# Side-chain changes in a nanobody modelled against a DUF3127 protein

The target was a DUF3127 domain-containing protein from Bacteroidota.

Target sequence: MDIAGKIIQILPEVGGQSAKGPWKKQEFIIETQEQFPKKVCLSNWNDKVVLTQAMIGSDVQASINLESREYNGRWYTEIRVWKMESMASGSSSSQQMPPPPTDIPPLSEETDLDDMPF

Starting nanobody (the binder), numbered sequentially: QVQLVESGGGLVQAGGSLRLSCAASGSFGFIYVTGWYRQAPGKQRELVATIDYRGYADYADSVKGRFTISRDNAKNTVYLQMNSLKPEDTAVYYCRHIALLDDDPDDYWGQGTQVTVSS

A model of the two together, with the target as the first chain:
Amino acid sequence: MDIAGKIIQILPEVGGQSAKGPWKKQEFIIETQEQFPKKVCLSNWNDKVVLTQAMIGSDVQASINLESREYNGRWYTEIRVWKMESMASGSSSSQQMPPPPTDIPPLSEETDLDDMPF
Amino acid sequence: QVQLVESGGGLVQAGGSLRLSCAASGSFGFIYVTGWYRQAPGKQRELVATIDYRGYADYADSVKGRFTISRDNAKNTVYLQMNSLKPEDTAVYYCRHIALLDDDPDDYWGQGTQVTVSS
């Protein structure tokens, strides 16, 4: 499962020693490139992907696994990244919204070209 | 193995305050949830408060507005600030850590600390 967005924040790394060996986890926030942008918190376990402060502002495509677990009647969802690629400047995502059945956008619909007057 | 040590219990007058601490040491995975539970003599153990790894807290109705749970990740310690204490808050207080590394959840309990609230 894939998600695309701009890295807007990288959270502090946490780590420790378990009976299974050392571990670390670092969360980061991406913002989706939708009409109403969404913020999504992803987790990077044991440096599964490269994550550096210089990547803030970069557009990325992340391959993720979703899992939720219940504790005391509350569900905790984790979004684990296992692959991440930088998206080149000017490349559009291959995500295509289903077209509205009859909706012709007036002046505010953006394309990759700047041809709409304001 | 993880070792959980509760501290900060004691005798206090009604209306007073106590701050409980739960310090974790030893080998443990990532702690997803920490809970404070209490058990009065002859009663079942009940949930008092939880805090998850993102800092979201939840409380039993009987303690909302009086108790605050917090954590210090640098010290691997979770706190329960108990204000406006009542005699019915008298119990042994236990902390519980729920850790997860891969698909093997670990469930750890402390030994307990006594809180006694006199009227």

All structures and binding effects described here came from computational prediction rather than measurement.

## Trial 1. G29L/Y32F/R96W

In the binder's CDR1, Gly29 grazed target Ser18 and Trp23, and Tyr32 grazed Glu78; Arg96 in CDR3 had no consistent target contact. For binding, G29L/Y32F/R96W was predicted to be detrimental. No reliable complex emerged, so new contacts could not be assigned, and the starting design remained the parent sequence.

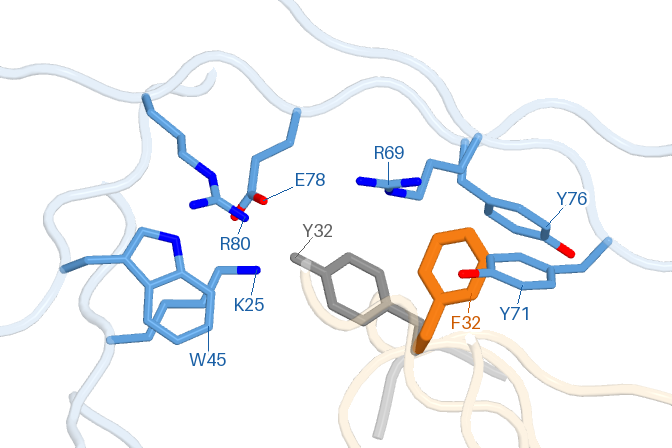
Y32F, overlaid on the earlier pose near target Tyr71, Tyr76 and Glu78, with the old side chain gray, the new one orange and target residues blue. Only one of the repeated predictions is pictured each time, with dashes for its possible hydrogen bonds; the text counts only contacts that most of the models share.

## Trial 2. G29L/R54Q/Y56K/D58E

G29L was combined with three CDR2 changes. Binder Arg54 and Asp58 formed salt bridges with target Glu27 and Arg74, respectively, while Tyr56 brushed Arg74. The modelled complex appeared less stable than that of the parent sequence, and its geometry was uncertain. Removing the charge at 54 or placing lysine near Arg74 may have hurt, as may G29L, which both trials shared.

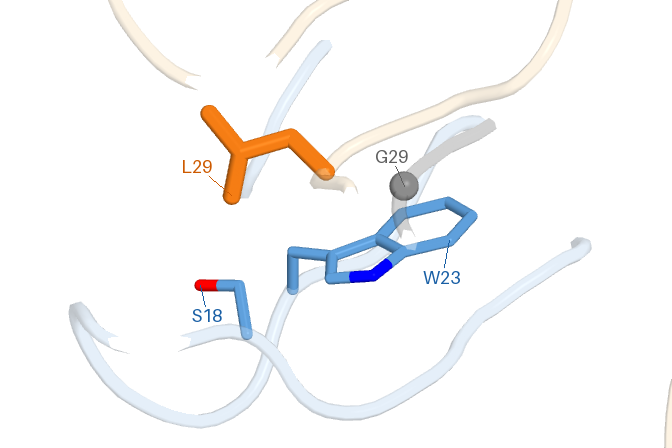
G29L beside target Ser18 and Trp23.

## Trial 3. G26T

Binder Gly26 in CDR1 made only marginal contact with target Gln17. Relative to the parent sequence, G26T made the predicted interaction weaker, leaving no dependable binding mode. The contacts did not explain this, although glycine may permit a loop conformation that β-branched threonine disfavors.

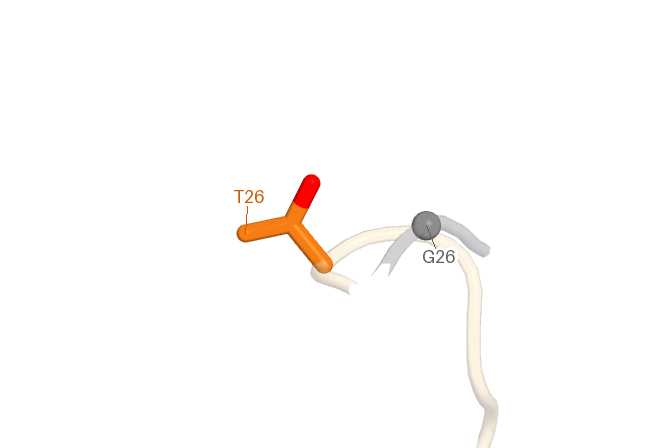
G26T overlaid on the earlier pose, with no target residue near enough to be drawn.

## Trial 4. Y53R/L100I/P105L

Binder Tyr53 in CDR2 lightly touched target Lys25 and Glu27. In CDR3, Leu100 rested against target Arg69, and Pro105 had no stable partner. The three changes were computed to harm binding, and the binder could not be placed with confidence. Arginine near Lys25 or an altered CDR3 shape might have been responsible.

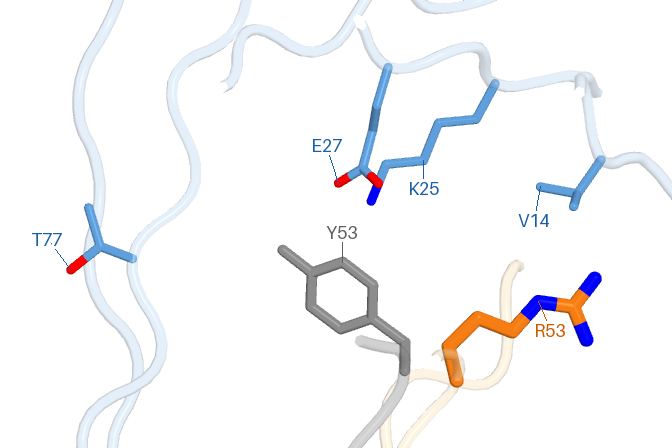
Y53R with target Val14, Lys25, Glu27 and Thr77.

## Trial 5. S27N/F28L/A57Y

In CDR1, binder Ser27 lay against target Ser18, and the Phe28 backbone hydrogen-bonded to the Gln17 backbone and to Trp23. Ala57 in CDR2 made no regular contact. With S27N/F28L/A57Y, the predicted complex looked less stable and lacked a well-defined arrangement. The CDR1 backbone pairing may have been disturbed, but no change was isolated. The starting design was still the parent sequence.

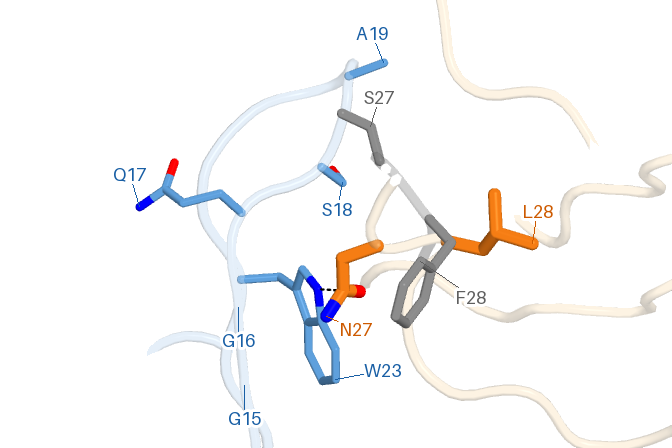
S27N/F28L beside target Gln17, Ser18, Ala19 and Trp23.

## Trial 6. L101F

Binder Leu101 in CDR3 sat against target Lys20 and Trp23. L101F strengthened the predicted interaction and was carried forward. Phenylalanine kept both contacts and added Ser18 and Gly21, suggesting that its broad ring covered this target loop more fully. The binder also shifted: its Tyr32 and Asp52 gained hydrogen bonds to target Lys25 and Tyr76, respectively, and its Asp103 no longer lay close to the like-charged Glu67.

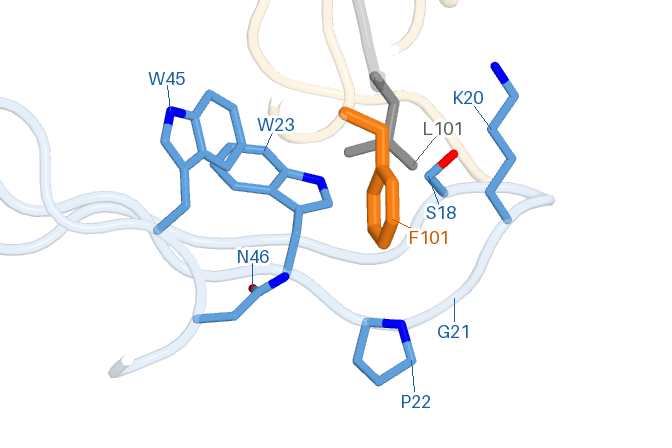
L101F among target Ser18, Lys20, Gly21 and Trp23.

## Trial 7. V33Q

Binder Val33 in CDR1 made nonpolar contact with target Tyr71 and Tyr76. V33Q was predicted to benefit binding and entered the parent sequence. Glutamine still lay against Tyr71 and formed hydrogen bonds to its backbone, to Asn72 and to Tyr76. The longer, amide-tipped side chain probably satisfied polar groups that valine could not. Nearby, binder Tyr32 gained contact with Tyr71, Thr50 met Asn72, and framework Tyr37 moved its hydrogen bond from Tyr71 to Asn72.

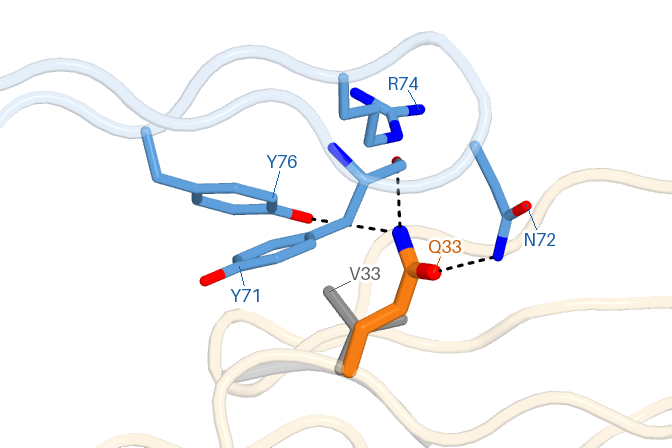
V33Q with target Tyr71, Asn72, Arg74 and Tyr76.

## Trial 8. L100N/F101D/P105Y

In CDR3, binder Leu100 contacted target Arg69, Phe101 covered Ser18, Lys20, Gly21 and Trp23, and the Pro105 backbone hydrogen-bonded to Lys20. Carrying L100N/F101D/P105Y, the modelled complex appeared less stable than that of the parent sequence. Asn100 met target Trp45 and Tyr105 met Arg69. Asp101 hydrogen-bonded to Ser18 and still touched Trp23, but lost Lys20 and Gly21. Given trial 6, exchanging the ring at 101 for a small charged group was a plausible cause, though not one tested alone.

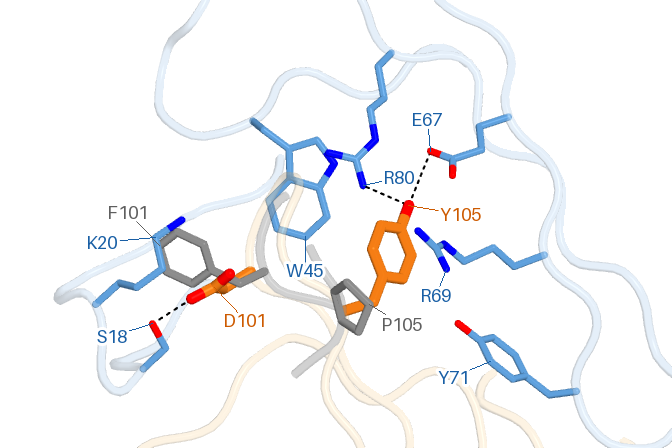
F101D/P105Y with target Ser18, Lys20, Trp45 and Arg69.

## Trial 9. F28I/Y32I/I98V/D102E

In CDR1, the binder's Phe28 backbone bonded to target Trp23, while Tyr32 hydrogen-bonded to Lys25 and Glu78 and leaned on Tyr71 and Tyr76. In CDR3, Ile98 touched target Tyr71, and Asp102 contacted Trp45 and held Arg80 through a salt bridge and a backbone hydrogen bond. Together, the changes made the computed interaction stronger, and all four were retained.

Ile28 regained the backbone pairing with Gln17. Ile32 gave up the hydrogen bonds but kept both tyrosine contacts, and Val98 stayed on Tyr71. Glu102 remained against Trp45 and formed its salt bridge with Lys48 instead. The restored pairing and glutamate's longer reach may have helped, but their shares could not be separated.

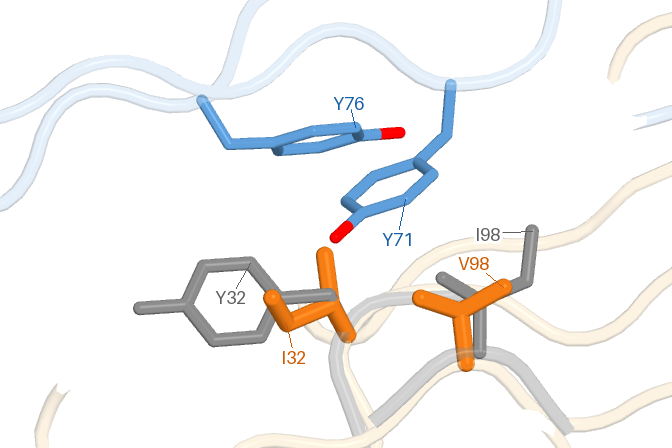
Y32I/I98V beside target Tyr71 and Tyr76, with the old binder overlaid on the new pose.

## Trial 10. Q33V

Binder Gln33 hydrogen-bonded to target Asn72, Tyr76 and the Tyr71 backbone. Returning it to valine was predicted to be strongly detrimental. Val33 touched both tyrosines but made none of these bonds, the binder shifted, and its Tyr37 and Thr50 lost hold of Asn72. Glutamine therefore seemed to anchor the neighboring contacts as well as its own.

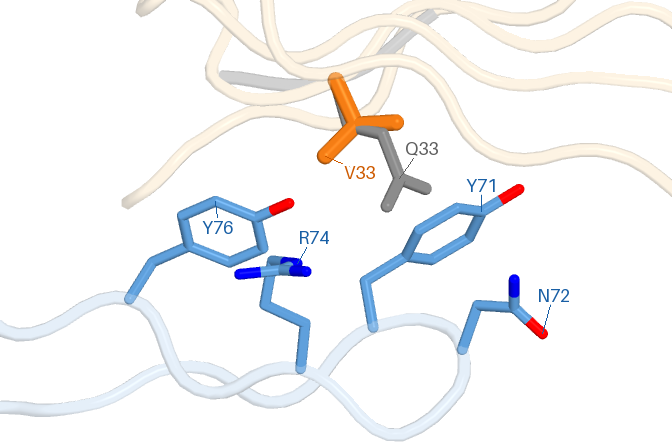
Q33V with target Tyr71, Asn72, Arg74 and Tyr76.

## Trial 11. Q33I

The same binder glutamine, with its bonds to target Tyr71, Asn72 and Tyr76, was changed to isoleucine. The modelled complex appeared far less stable than that of the parent sequence. Like valine, isoleucine contacted the two tyrosines without hydrogen bonding, and binder Ile32 and Thr50 lost Tyr71 and Asn72, respectively. Extra nonpolar bulk evidently could not replace the amide, so Gln33 was kept.

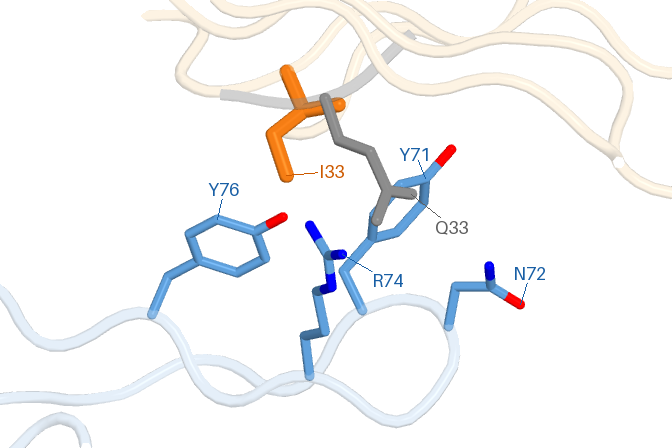
Q33I with target Tyr71, Asn72, Arg74 and Tyr76.

## Trial 12. E102S/D103G/P105T

In CDR3, binder Glu102 touched target Trp45 and paired with Lys48, the Asp103 backbone bonded to Arg69, and Pro105 rested on Arg69. E102S/D103G/P105T weakened the predicted interaction. The Trp45 and Arg69 contacts survived, and Thr105 added a hydrogen bond to Tyr71, but the Lys48 salt bridge and binder Ile28's pairing with Gln17 disappeared. Removing two acids near basic target residues, and possibly loosening the loop, may have outweighed the new bond.

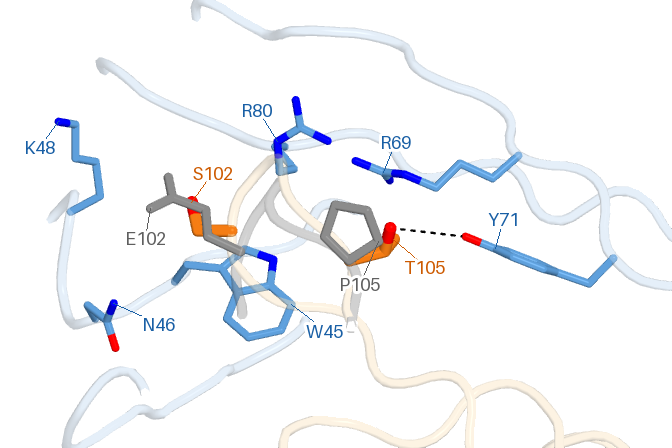
E102S/P105T with target Trp45, Lys48, Arg69 and Tyr71.

## Trial 13. I28L/D58E/L100V/D106P

The backbone of binder Ile28 bonded to target Gln17 and Trp23, and Leu100 lay against Trp45 and Arg69. Binder Asp58 and Asp106 formed salt bridges with target Arg74 and Lys20, respectively. This combination, spanning all three CDRs, was computed to be highly unfavorable and gave no trustworthy complex. Proline necessarily removed the charge at 106 and may have distorted CDR3. Leu28 and Glu58 had each appeared in an earlier rejected set, though never alone.

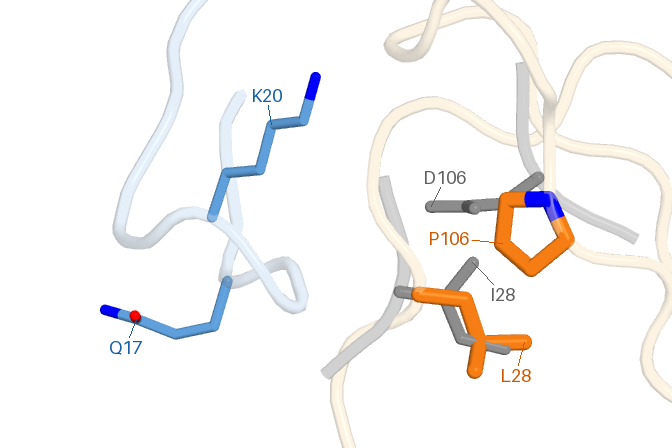
I28L/D106P near target Gln17 and Lys20.

## Trial 14. L100M

Binder Leu100 in CDR3 sat against target Trp45 and Arg69. With L100M, the predicted complex appeared less stable than that of the parent sequence. Methionine only skimmed Trp45, Arg69 and Glu78, and binder Phe30 lost contact with target Lys25. The longer, more flexible side chain probably settled less snugly here, without a strong polar interaction to compensate.

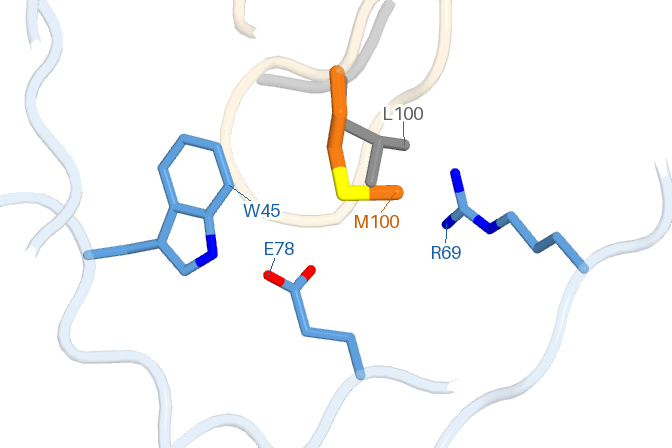
L100M with target Trp45, Arg69 and Glu78.

## Trial 15. F30Y/D52W/E102M

Binder Phe30 in CDR1 nestled among target Val14, Trp23, Lys25 and Trp45. Asp52 in CDR2 hydrogen-bonded to target Tyr76, and Glu102 in CDR3 touched Trp45 and paired with Lys48. The changes made the modelled interaction much weaker. Tyr30 kept the same neighbors, but Met102 lost the salt bridge, and Trp52 lay against Tyr71 and Arg74 instead of Tyr76. The binder shifted, and its Gln33 also lost its bond to Tyr76. Bulky tryptophan may have disrupted that polar network, compounding the lost charge at 102.

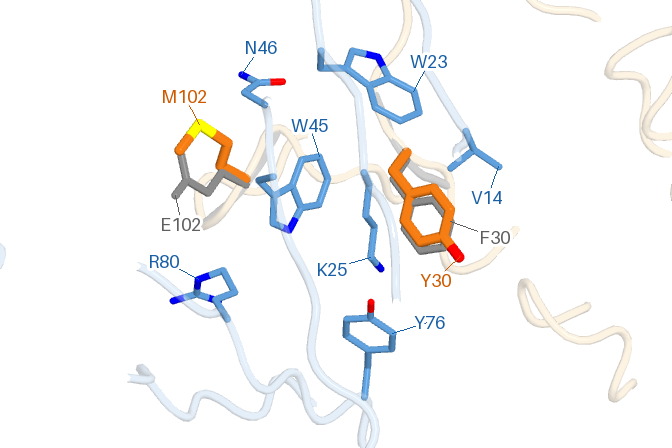
F30Y/E102M with target Val14, Trp23, Lys25 and Trp45.

## Trial 16. Y56R/L100N/P105Y

Binder Tyr56 in CDR2 rested on target Arg74; in CDR3, Leu100 contacted Trp45 and Arg69, and Pro105 contacted Arg69. Y56R/L100N/P105Y was predicted to improve binding and became the parent sequence. Asn100 stayed against Trp45 and hydrogen-bonded to Glu78, while Tyr105 lay across Glu67 and Arg69 and bonded to Arg80. Binder Phe101 gained Trp45, and the Glu102 backbone bonded to Arg80. These additions probably outweighed any repulsion between Arg56 and target Arg74, which stayed in contact.

Asn100 and Tyr105 had also appeared in trial 8. The contrast cast further suspicion on F101D, although the sequences differed elsewhere too.

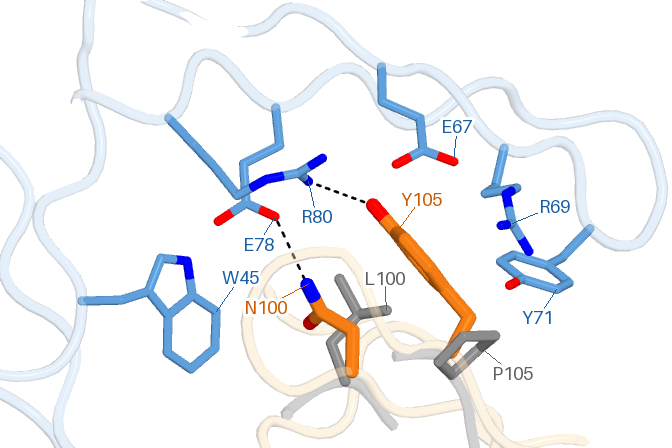
P105Y/L100N with target Trp45, Glu67, Arg69, Glu78 and Arg80.

## Trial 17. Y105P

Binder Tyr105 in CDR3 contacted target Glu67 and Arg69 and hydrogen-bonded to Arg80. Carrying Y105P, the computed complex appeared less stable than that of the parent sequence. Proline reached only Arg69. Binder Asp103 recovered a backbone bond to Arg69, but Phe101 lost Trp45 and Glu102 lost its bond to Arg80. This single reversal suggested that tyrosine both extended the interface and helped position the loop.

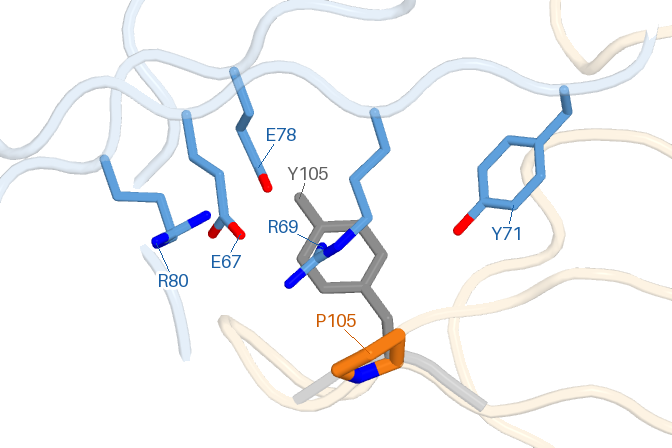
Y105P with target Glu67, Arg69 and Arg80.

## Final design and target preferences

The best design came from trial 16 and carried F28I/Y32I/V33Q/Y56R/I98V/L100N/L101F/D102E/P105Y. It had a confidently modelled interface and was predicted to bind far better than the starting nanobody.

Final sequence: QVQLVESGGGLVQAGGSLRLSCAASGSIGFIIQTGWYRQAPGKQRELVATIDYRGRADYADSVKGRFTISRDNAKNTVYLQMNSLKPEDTAVYYCRHVANFEDDYDDYWGQGTQVTVSS

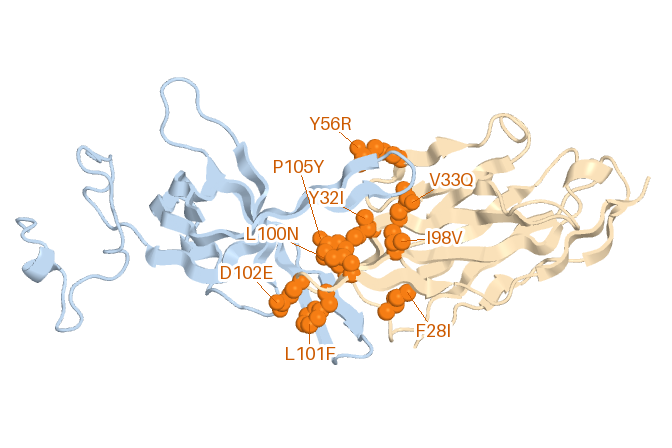
The whole final complex, with the target pale blue, the binder pale orange and side chains that differ from the start as orange spheres.

Single changes gave the clearest evidence at three binder positions. The predictions favored glutamine at 33, hydrogen-bonding to target Tyr71, Asn72 and Tyr76; phenylalanine at 101, covering Lys20 and Trp23; and tyrosine at 105, spanning Glu67 and Arg69 and bonding to Arg80.

Other preferences rested on combined changes or persistent contacts. In CDR1, the favored design paired the Ile28 backbone with target Gln17 and set Phe30 against Val14, Trp23 and Lys25. Aliphatic residues at 32 and 98 met target Tyr71, while binder Asp52 and Asn100 bonded to Tyr76 and Glu78, respectively. Acids at 58, 102 and 104 matched target Arg74, Lys48 and Lys20, in that order.

The predictions argued most clearly against valine or isoleucine at 33, and also against threonine at 26, methionine at 100 and proline at 105. More tentatively, they disfavored leucine at 28 or 29, aspartate at 101, tryptophan at 52 and loss of the acid at 102.